# Tuning a nanobody against a DNA-deoxyinosine glycosylase

The target is DNA-deoxyinosine glycosylase from an unclassified Hydrogenophaga, possibly just one domain of it: MSRLLGLAPVLDAHTRVLVLGSFPGAASLRARQYYGHPQNHFWKILGALWQLPLPAMAYAERVAVLHERGLGVWDVYGACEREGSLDANIRNAEVNDFAWVQRSCPRLEAIAHNGGESFRHAKHTEQLGVPVYKLPSTSPANASWSFDRKFAAWSEVLMRHTGV

The starting nanobody is: QVQLQESGGGLVQPGGSLTLSCAASGYPIIFLYMGWFRQAPGKENEGVAAIEPGGSITTYADSVKGRFTISRDNAKDTVYLRMNSLKPEDTAIYYCASINSLILESGSADYWGQGTQVTVSS

This is the structural model for those sequences.
Amino acid sequence: MSRLLGLAPVLDAHTRVLVLGSFPGAASLRARQYYGHPQNHFWKILGALWQLPLPAMAYAERVAVLHERGLGVWDVYGACEREGSLDANIRNAEVNDFAWVQRSCPRLEAIAHNGGESFRHAKHTEQLGVPVYKLPSTSPANASWSFDRKFAAWSEVLMRHTGV
Amino acid sequence: QVQLQESGGGLVQPGGSLTLSCAASGYPIIFLYMGWFRQAPGKENEGVAAIEPGGSITTYADSVKGRFTISRDNAKDTVYLRMNSLKPEDTAIYYCASINSLILESGSADYWGQGTQVTVSS
């Protein structure tokens, strides 16, 4: 099984909330874009929250909106071995170092883990000294949560911290 | 946008060592994945090494594993490539780049430096 390598963070000094998935899915790796699977709810949720047509926008424009709104995106794993796109198939994962985020993002107010695999590593992100949340996975594999349930949970956290 | 300037290239004998530096300006490298690439005469650009912001995860081309080490000093906005046990095959122009993933492909690079020549010959 070959080593898969993750994506660079979307972060800057103005980031107020950092969203962490576990590791990019196959569609995201091929496109080199966060949440690139067309059925992933991430961009649809943010589009509804901010009243912008994010799923229809070019990726570079979506990234610019993230920076403008103070939302960061990264993953817990920087490298792993995996068959397919399921979190359950992740093996030999290498966890990213988060310590520098505290010093480099002085406006950081919260960490939001996108799904349970990401949240398993909350012990590392809790050390950053901000509230740490678990949010329902935006992955299409999360079939037990409707869009409306995911939206409600995501909106509650994001509105509290990013000033939407 | 980040601007990148390499230095430290030169002529070295086989088995020798060099350390390349990449000075960044215009944007803090702490937010960037960084990589080194090289282009030998008549050959395509190839990835050499890459490093994430925290320095804990690196990747290397098979041809340089165990001989080359990528590192970064985020306080100085500088990335390094320490090259040991140099071979004639390492002769190339070396480029620093900001990258969107640790995958060692030129398509991962967003911004490129100017390049520095490394020549390994007796």

The site is mostly loops, including target residues Leu5 to Ala13, Arg32 and Gly78 to Asp97 in part, together with Trp74 on a strand and Trp100 and Ser104 in a helix. All three of the nanobody's binding loops, CDR1 to CDR3, reach it. Numbering runs sequentially along each chain and follows no antibody scheme.

Every structure and binding outcome here is computed, not measured. Each variant mutates the incumbent, the best nanobody so far, and is compared with it.

## The loops facing target Trp100 and Arg32

The first variant changes Pro53 to Asn in CDR2 and Gly107 to Glu in CDR3. Pro53 rests against target Trp100, and the Gly107 backbone hydrogen-bonds to target Arg32. The variant ranks higher and becomes the incumbent. Asn53 touches target Trp74 as well as Trp100. Glu107 only grazes Arg32, which now hydrogen-bonds to the nanobody's Ser108, so a new salt bridge is an unlikely explanation.

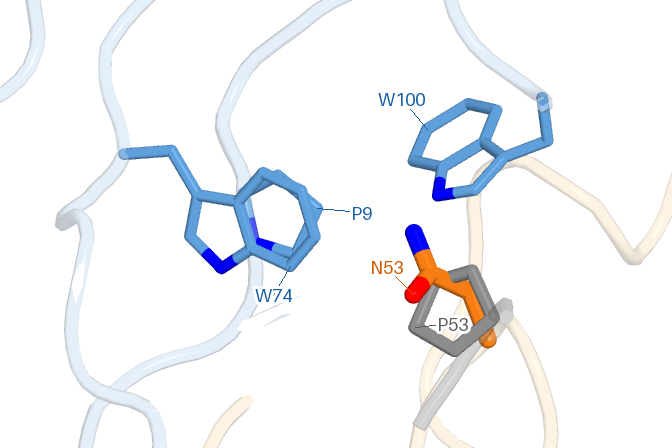
Pro53 to Asn near target Pro9, Trp74 and Trp100, with the old side chain gray, the new one orange and target residues blue. Dashes in these pictures mark polar contacts in a single prediction; only those that persist from model to model count as bonds in the text.

Next come Ser56 to Ala in CDR2 and Asn100 to Tyr in CDR3. Ser56 brushes target Glu94, while Asn100 lies against target Arg32 and makes a backbone-to-backbone hydrogen bond with Ala8. This pair scores far below the incumbent, with no reliable pose. A bulky ring might disturb that backbone pairing.

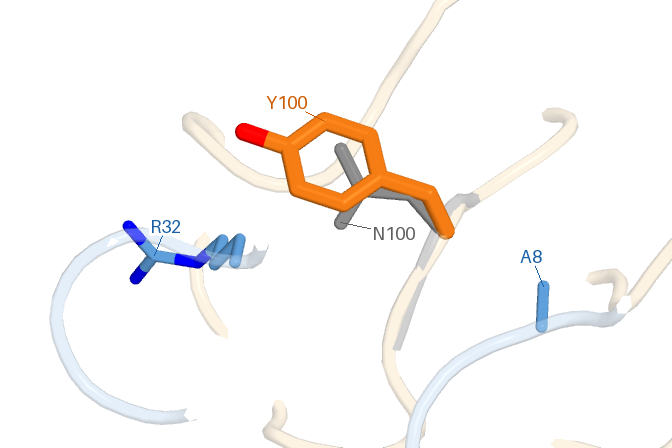
Asn100 to Tyr, overlaid on the incumbent's pose, beside target Ala8 and Arg32.

Ile30 to Leu in CDR1 is paired with Ile103 to Val in CDR3. Ile30 contacts target Trp100 and Ser104, and Ile103 contacts target Leu5. The variant ranks much lower and cannot be placed with confidence. Both mutations preserve hydrophobicity, so shape may matter: leucine branches farther from the backbone than isoleucine.

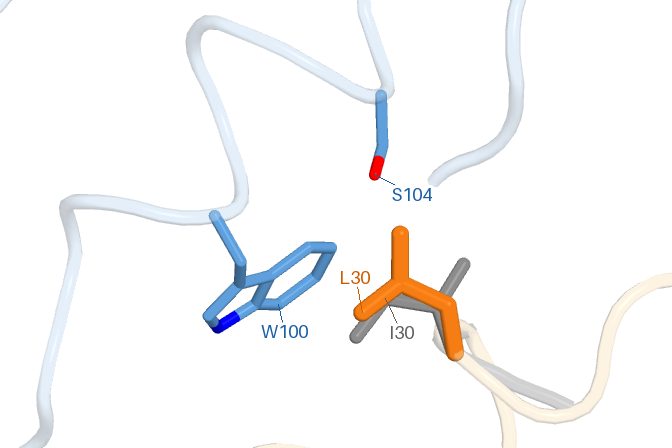
Ile30 to Leu, overlaid on the incumbent's pose, beside target Trp100 and Ser104.

Another variant takes Ile30 to Val, at that same helix contact, and Gly54 to Pro, where CDR2 has no steady partner. It is expected to enhance affinity and becomes the incumbent. Val30 stays against target Trp100 and Pro54 meets target Asp97, although the nanobody's Tyr33 loses a hydrogen bond to the target's Leu7 backbone. Valine keeps isoleucine's early branch, and proline may stiffen CDR2; either could help.

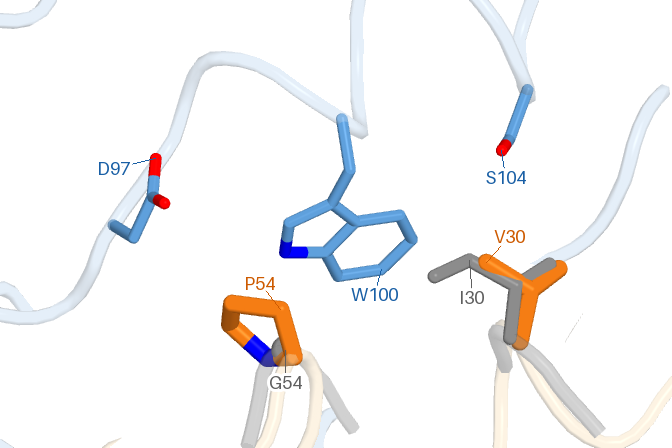
Ile30 to Val and Gly54 to Pro, with target Asp97, Trp100 and Ser104.

## The CDR1 aromatics and their neighbors

Val30 to Leu now accompanies Tyr33 to Ile. Val30 touches target Trp100, while Tyr33 lies along target Leu7, Ala8 and Pro9 and hydrogen-bonds to Trp74. The result scores far lower, and its pose is uncertain. Isoleucine offers neither the ring nor the hydroxyl, though Leu30 is also suspect.

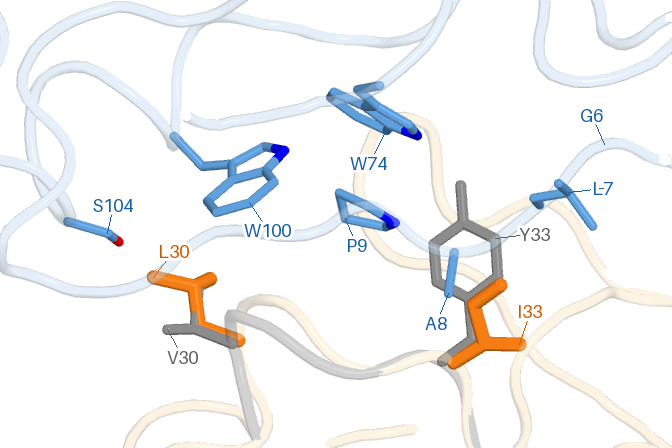
Tyr33 to Ile and Val30 to Leu, overlaid on the incumbent's pose, near target Gly6 to Pro9, Trp74 and Trp100.

Tyr33 to Arg alters the same contacts, alongside Asn53 to Thr; in this incumbent, Asn53 only skims target Trp74 and Trp100. A large reduction in affinity is expected, and no dependable pose emerges. Arginine can hydrogen-bond, but its charge probably suits this largely nonpolar patch poorly.

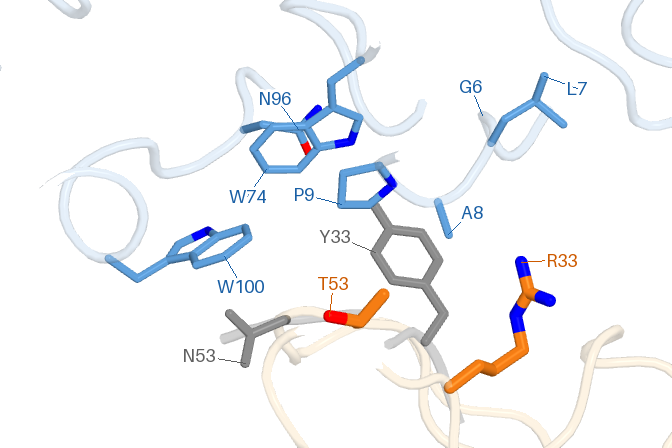
Tyr33 to Arg and Asn53 to Thr, near target Gly6 to Pro9, Trp74 and Trp100.

Phe31 to Arg is combined with Ile99 to Phe in CDR3. Phe31 nestles among target Leu11, Asp12, Ala13, Trp100, Ser104 and Cys105, whereas Ile99 just reaches target Ala8. The variant falls far below the incumbent and has no trustworthy placement. Despite the nearby aspartate, a flexible cation probably replaces the snug ring badly.

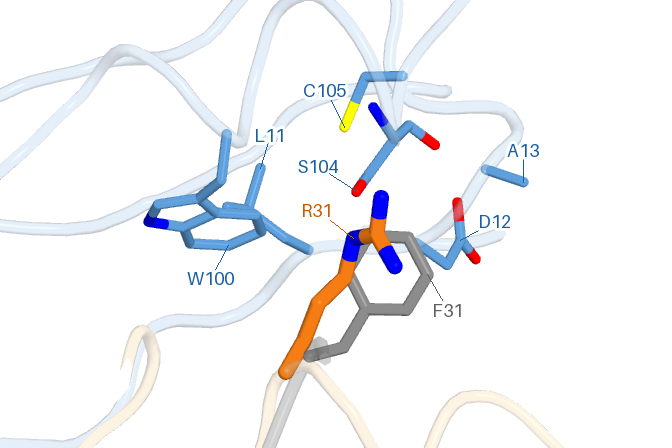
Phe31 to Arg, overlaid on the incumbent's pose, among target Leu11 to Ala13, Trp100, Ser104 and Cys105.

Tyr33 to Pro revisits the contact with target Leu7 to Pro9 and Trp74, while Thr59 to Leu changes a CDR2 contact with target Leu5. This variant ranks much lower, its binding mode unresolved. Proline removes the ring and hydroxyl and may also distort the backbone.

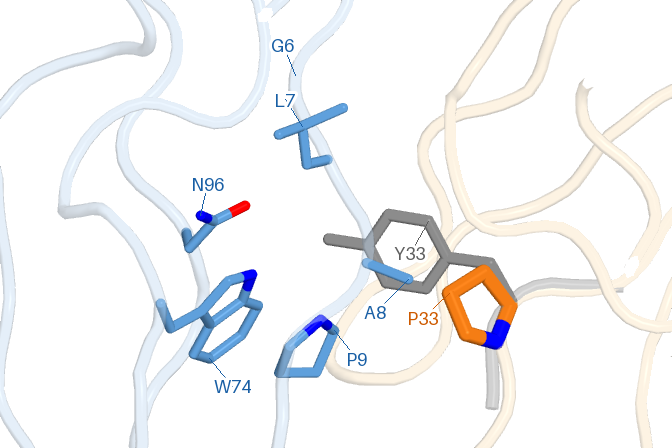
Tyr33 to Pro, overlaid on the incumbent's pose, near target Gly6 to Pro9, Trp74 and Asn96.

Val30 to Ser, against target Trp100, comes with Ile57 to Arg, where CDR2 covers target Gly78, Ala79 and Glu94. The pair is expected to reduce affinity sharply, and the model cannot settle on a pose. Both mutations make hydrophobic contacts polar, which a possible pairing with Glu94 apparently does not offset.

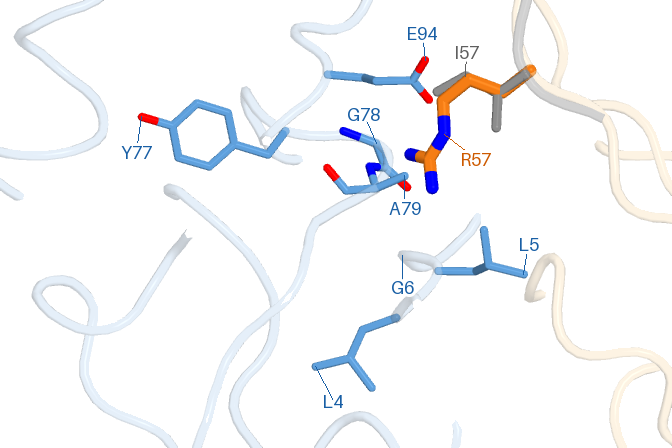
Ile57 to Arg, overlaid on the incumbent's pose, near target Leu5, Tyr77, Gly78, Ala79 and Glu94.

Phe31 to Ser shrinks the residue between target Leu11 and Trp100, and Ile57 to Tyr enlarges the one over target Gly78, Ala79 and Glu94. Together they score far below the incumbent, without a credible pose. Serine would probably leave the ring's niche empty.

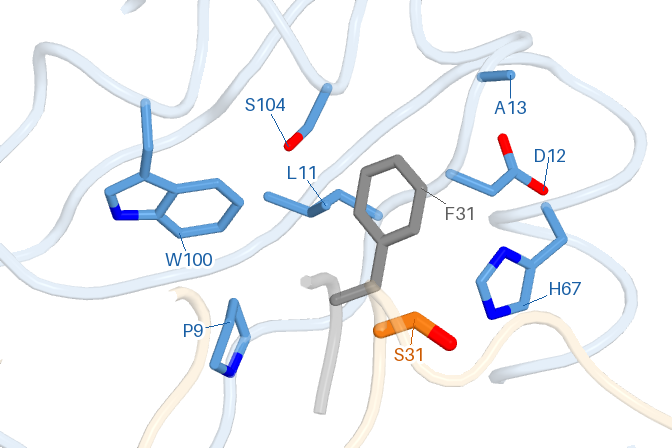
Phe31 to Ser, near target Leu11 to Ala13, Trp100 and Ser104.

Tyr27 to Met in CDR1 joins Pro54 to Lys. In the incumbent, Tyr27 hydrogen-bonds to the target's Leu11 backbone and Pro54 touches target Asp97. The variant ranks far lower, with its placement in doubt. Methionine lacks the hydroxyl, and lysine gives up proline's rigidity; either loss might matter.

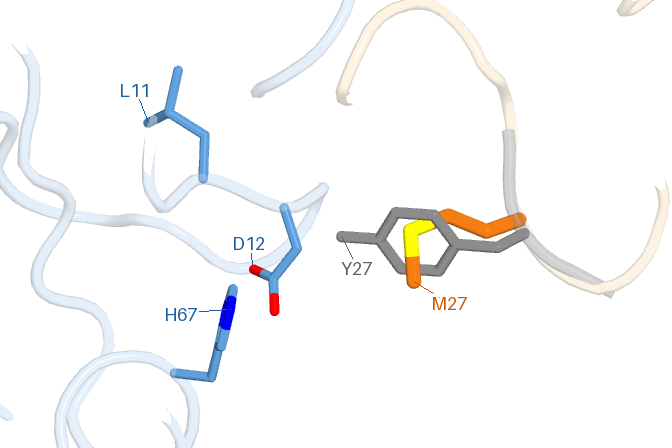
Tyr27 to Met, overlaid on the incumbent's pose, near target Leu11, Asp12 and His67.

Tyr27 to Asn changes that same partner of target Leu11, while Asn53 to Val changes the light contact with target Trp74 and Trp100. Affinity is expected to drop steeply. The pose shifts, and neither new residue finds a steady partner. The nanobody's Val30 leaves target Trp100 and its Phe31 leaves target Leu11 and Asp12. Instead, its Ile29 meets target Ser104 and its Leu32 meets target Pro9 and Trp100. Asparagine may be too short to hold CDR1 in place.

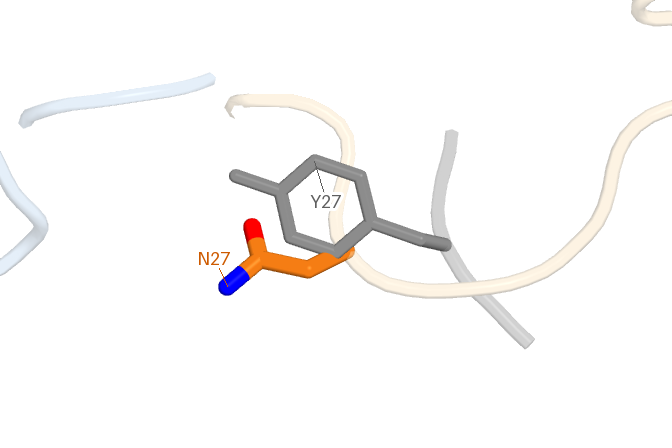
Tyr27 to Asn, with the incumbent overlaid on the variant's pose and no target residue near enough to draw.

Phe31 to Asn, in the niche between target Leu11 and Trp100, is tried with Asn53 to Met, at the edge of target Trp74 and Trp100. The variant scores much lower and lacks a convincing pose. As with arginine and serine, a polar side chain seems a poor substitute for the ring.

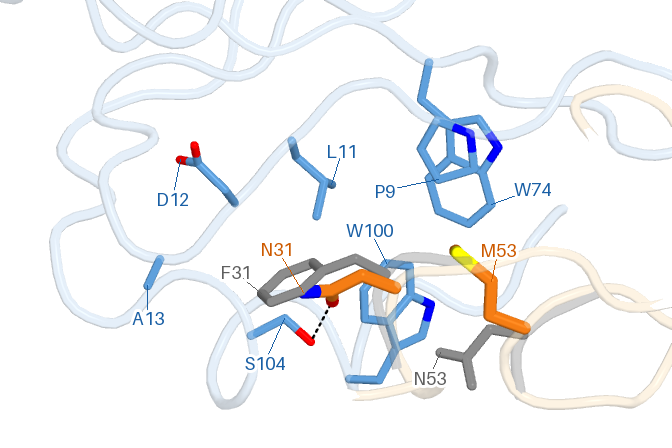
Phe31 to Asn and Asn53 to Met, near target Leu11 to Ala13, Trp74, Trp100 and Ser104.

## Around target Asp97, Trp100 and Leu5

Pro54 to Phe replaces the contact with target Asp97, and Ile99 to Val trims a residue that skims target Ala8. This variant ranks far below the incumbent. Phe54 touches target Trp100 instead of Asp97, while Val99 still skims Ala8. The contacts hardly explain so large a drop; lost loop rigidity might.

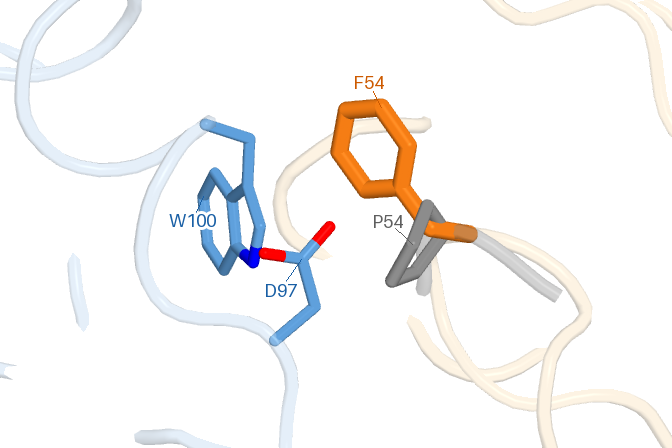
Pro54 to Phe, beside target Asp97 and Trp100.

Val30 to Thr, at target Trp100, is paired with Ile103 to Leu, which now only brushes target Leu5 and Arg32. The mutations are expected to reduce affinity greatly, and no firm pose results. Threonine has valine's shape, so its hydroxyl may be unwelcome, though Leu103 could equally be responsible.

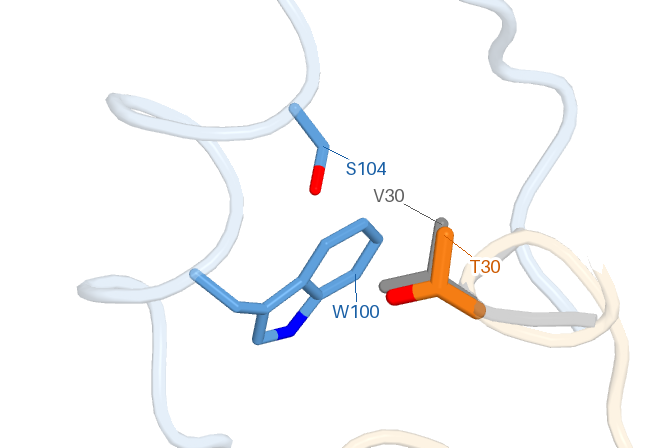
Val30 to Thr, overlaid on the incumbent's pose, beside target Trp100 and Ser104.

Asn53 to Trp and Pro54 to Arg alter adjacent residues, one skimming target Trp74 and Trp100, the other touching target Asp97. The variant scores far lower, and its docking is unreliable. Two large side chains may crowd this turn.

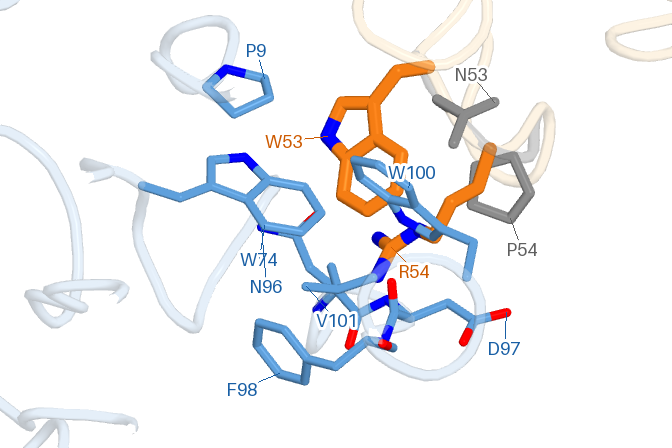
Pro54 to Arg and Asn53 to Trp, overlaid on the incumbent's pose, near target Trp74, Asp97 and Trp100.

In CDR3, Ser101 to Thr accompanies Ile103 to Val. Ser101 lightly contacts target Gly6 to Ala8 and Arg32, and Ile103 brushes target Leu5 and Arg32. The variant ranks higher and becomes the incumbent. Thr101 hydrogen-bonds to the target's Gly6 backbone and leans on Arg32, while Val103 settles against Leu5. The nanobody's Pro54 gains target Trp100, and its Ser108 loses the bond to Arg32. Compact branched residues may seat CDR3 better. Val103's success here also points toward Leu30 as the problem in their earlier pairing.

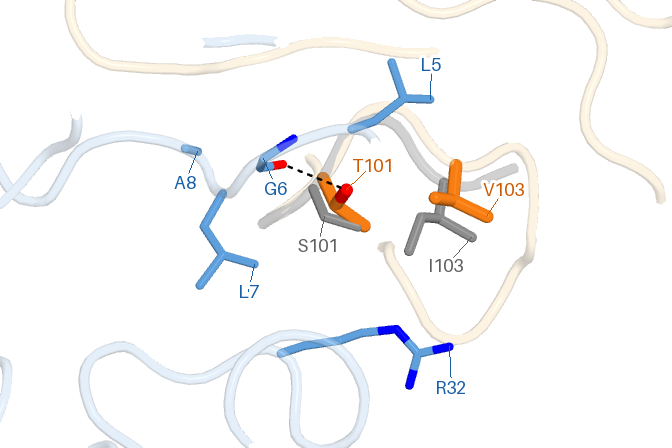
Ser101 to Thr and Ile103 to Val, with target Leu5 to Ala8 and Arg32.

Val30 to Tyr enlarges the residue against target Trp100 and Ser104, while Tyr33 to Lys replaces the ring by target Leu7 to Pro9 and Trp74. The pair scores far below the incumbent, with no secure pose. Crowding at position 30 and loss of the ring at 33 are both plausible causes.

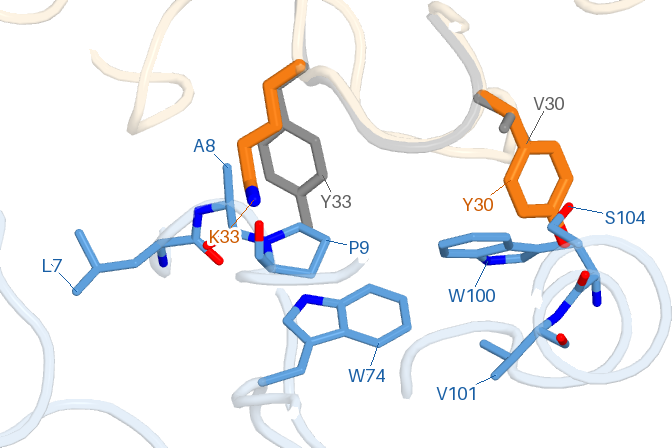
Tyr33 to Lys and Val30 to Tyr, overlaid on the incumbent's pose, near target Leu7 to Pro9, Trp74, Trp100 and Ser104.

## What the target wants

The best design carries Ile30 to Val, Pro53 to Asn, Gly54 to Pro, Ser101 to Thr, Ile103 to Val and Gly107 to Glu. It ranks far above the start, and its predicted interface is confident: QVQLQESGGGLVQPGGSLTLSCAASGYPIVFLYMGWFRQAPGKENEGVAAIENPGSITTYADSVKGRFTISRDNAKDTVYLRMNSLKPEDTAIYYCASINTLVLESESADYWGQGTQVTVSS

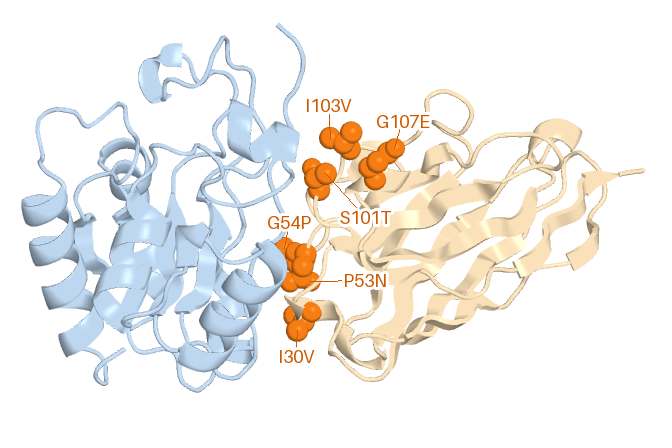
The final complex, target pale blue and nanobody pale orange, with side chains that differ from the start as orange spheres.

Because mutations came in pairs, individual preferences remain inferences. The predictions favor an aromatic CDR1: Phe31 between the target's Leu11 loop and Trp100 helix, Tyr33 along target Leu7 to Pro9 and bonded to Trp74, and Tyr27 reaching the target's Leu11 backbone. Position 30 suits a compact, early-branching hydrophobe such as valine.

In CDR2, they favor Asn53 and a rigid Pro54 near target Trp100, Ile57 over target Gly78 and Glu94, and Thr59 by target Leu5. In CDR3, they favor Asn100 and Thr101 bonding to the target's backbone, with Leu102 and Val103 against target Leu5.

They argue against replacing the CDR1 rings, putting leucine, polar or bulky residues at 30, enlarging 53 and 54, or adding positive charge simply because a target acid lies nearby.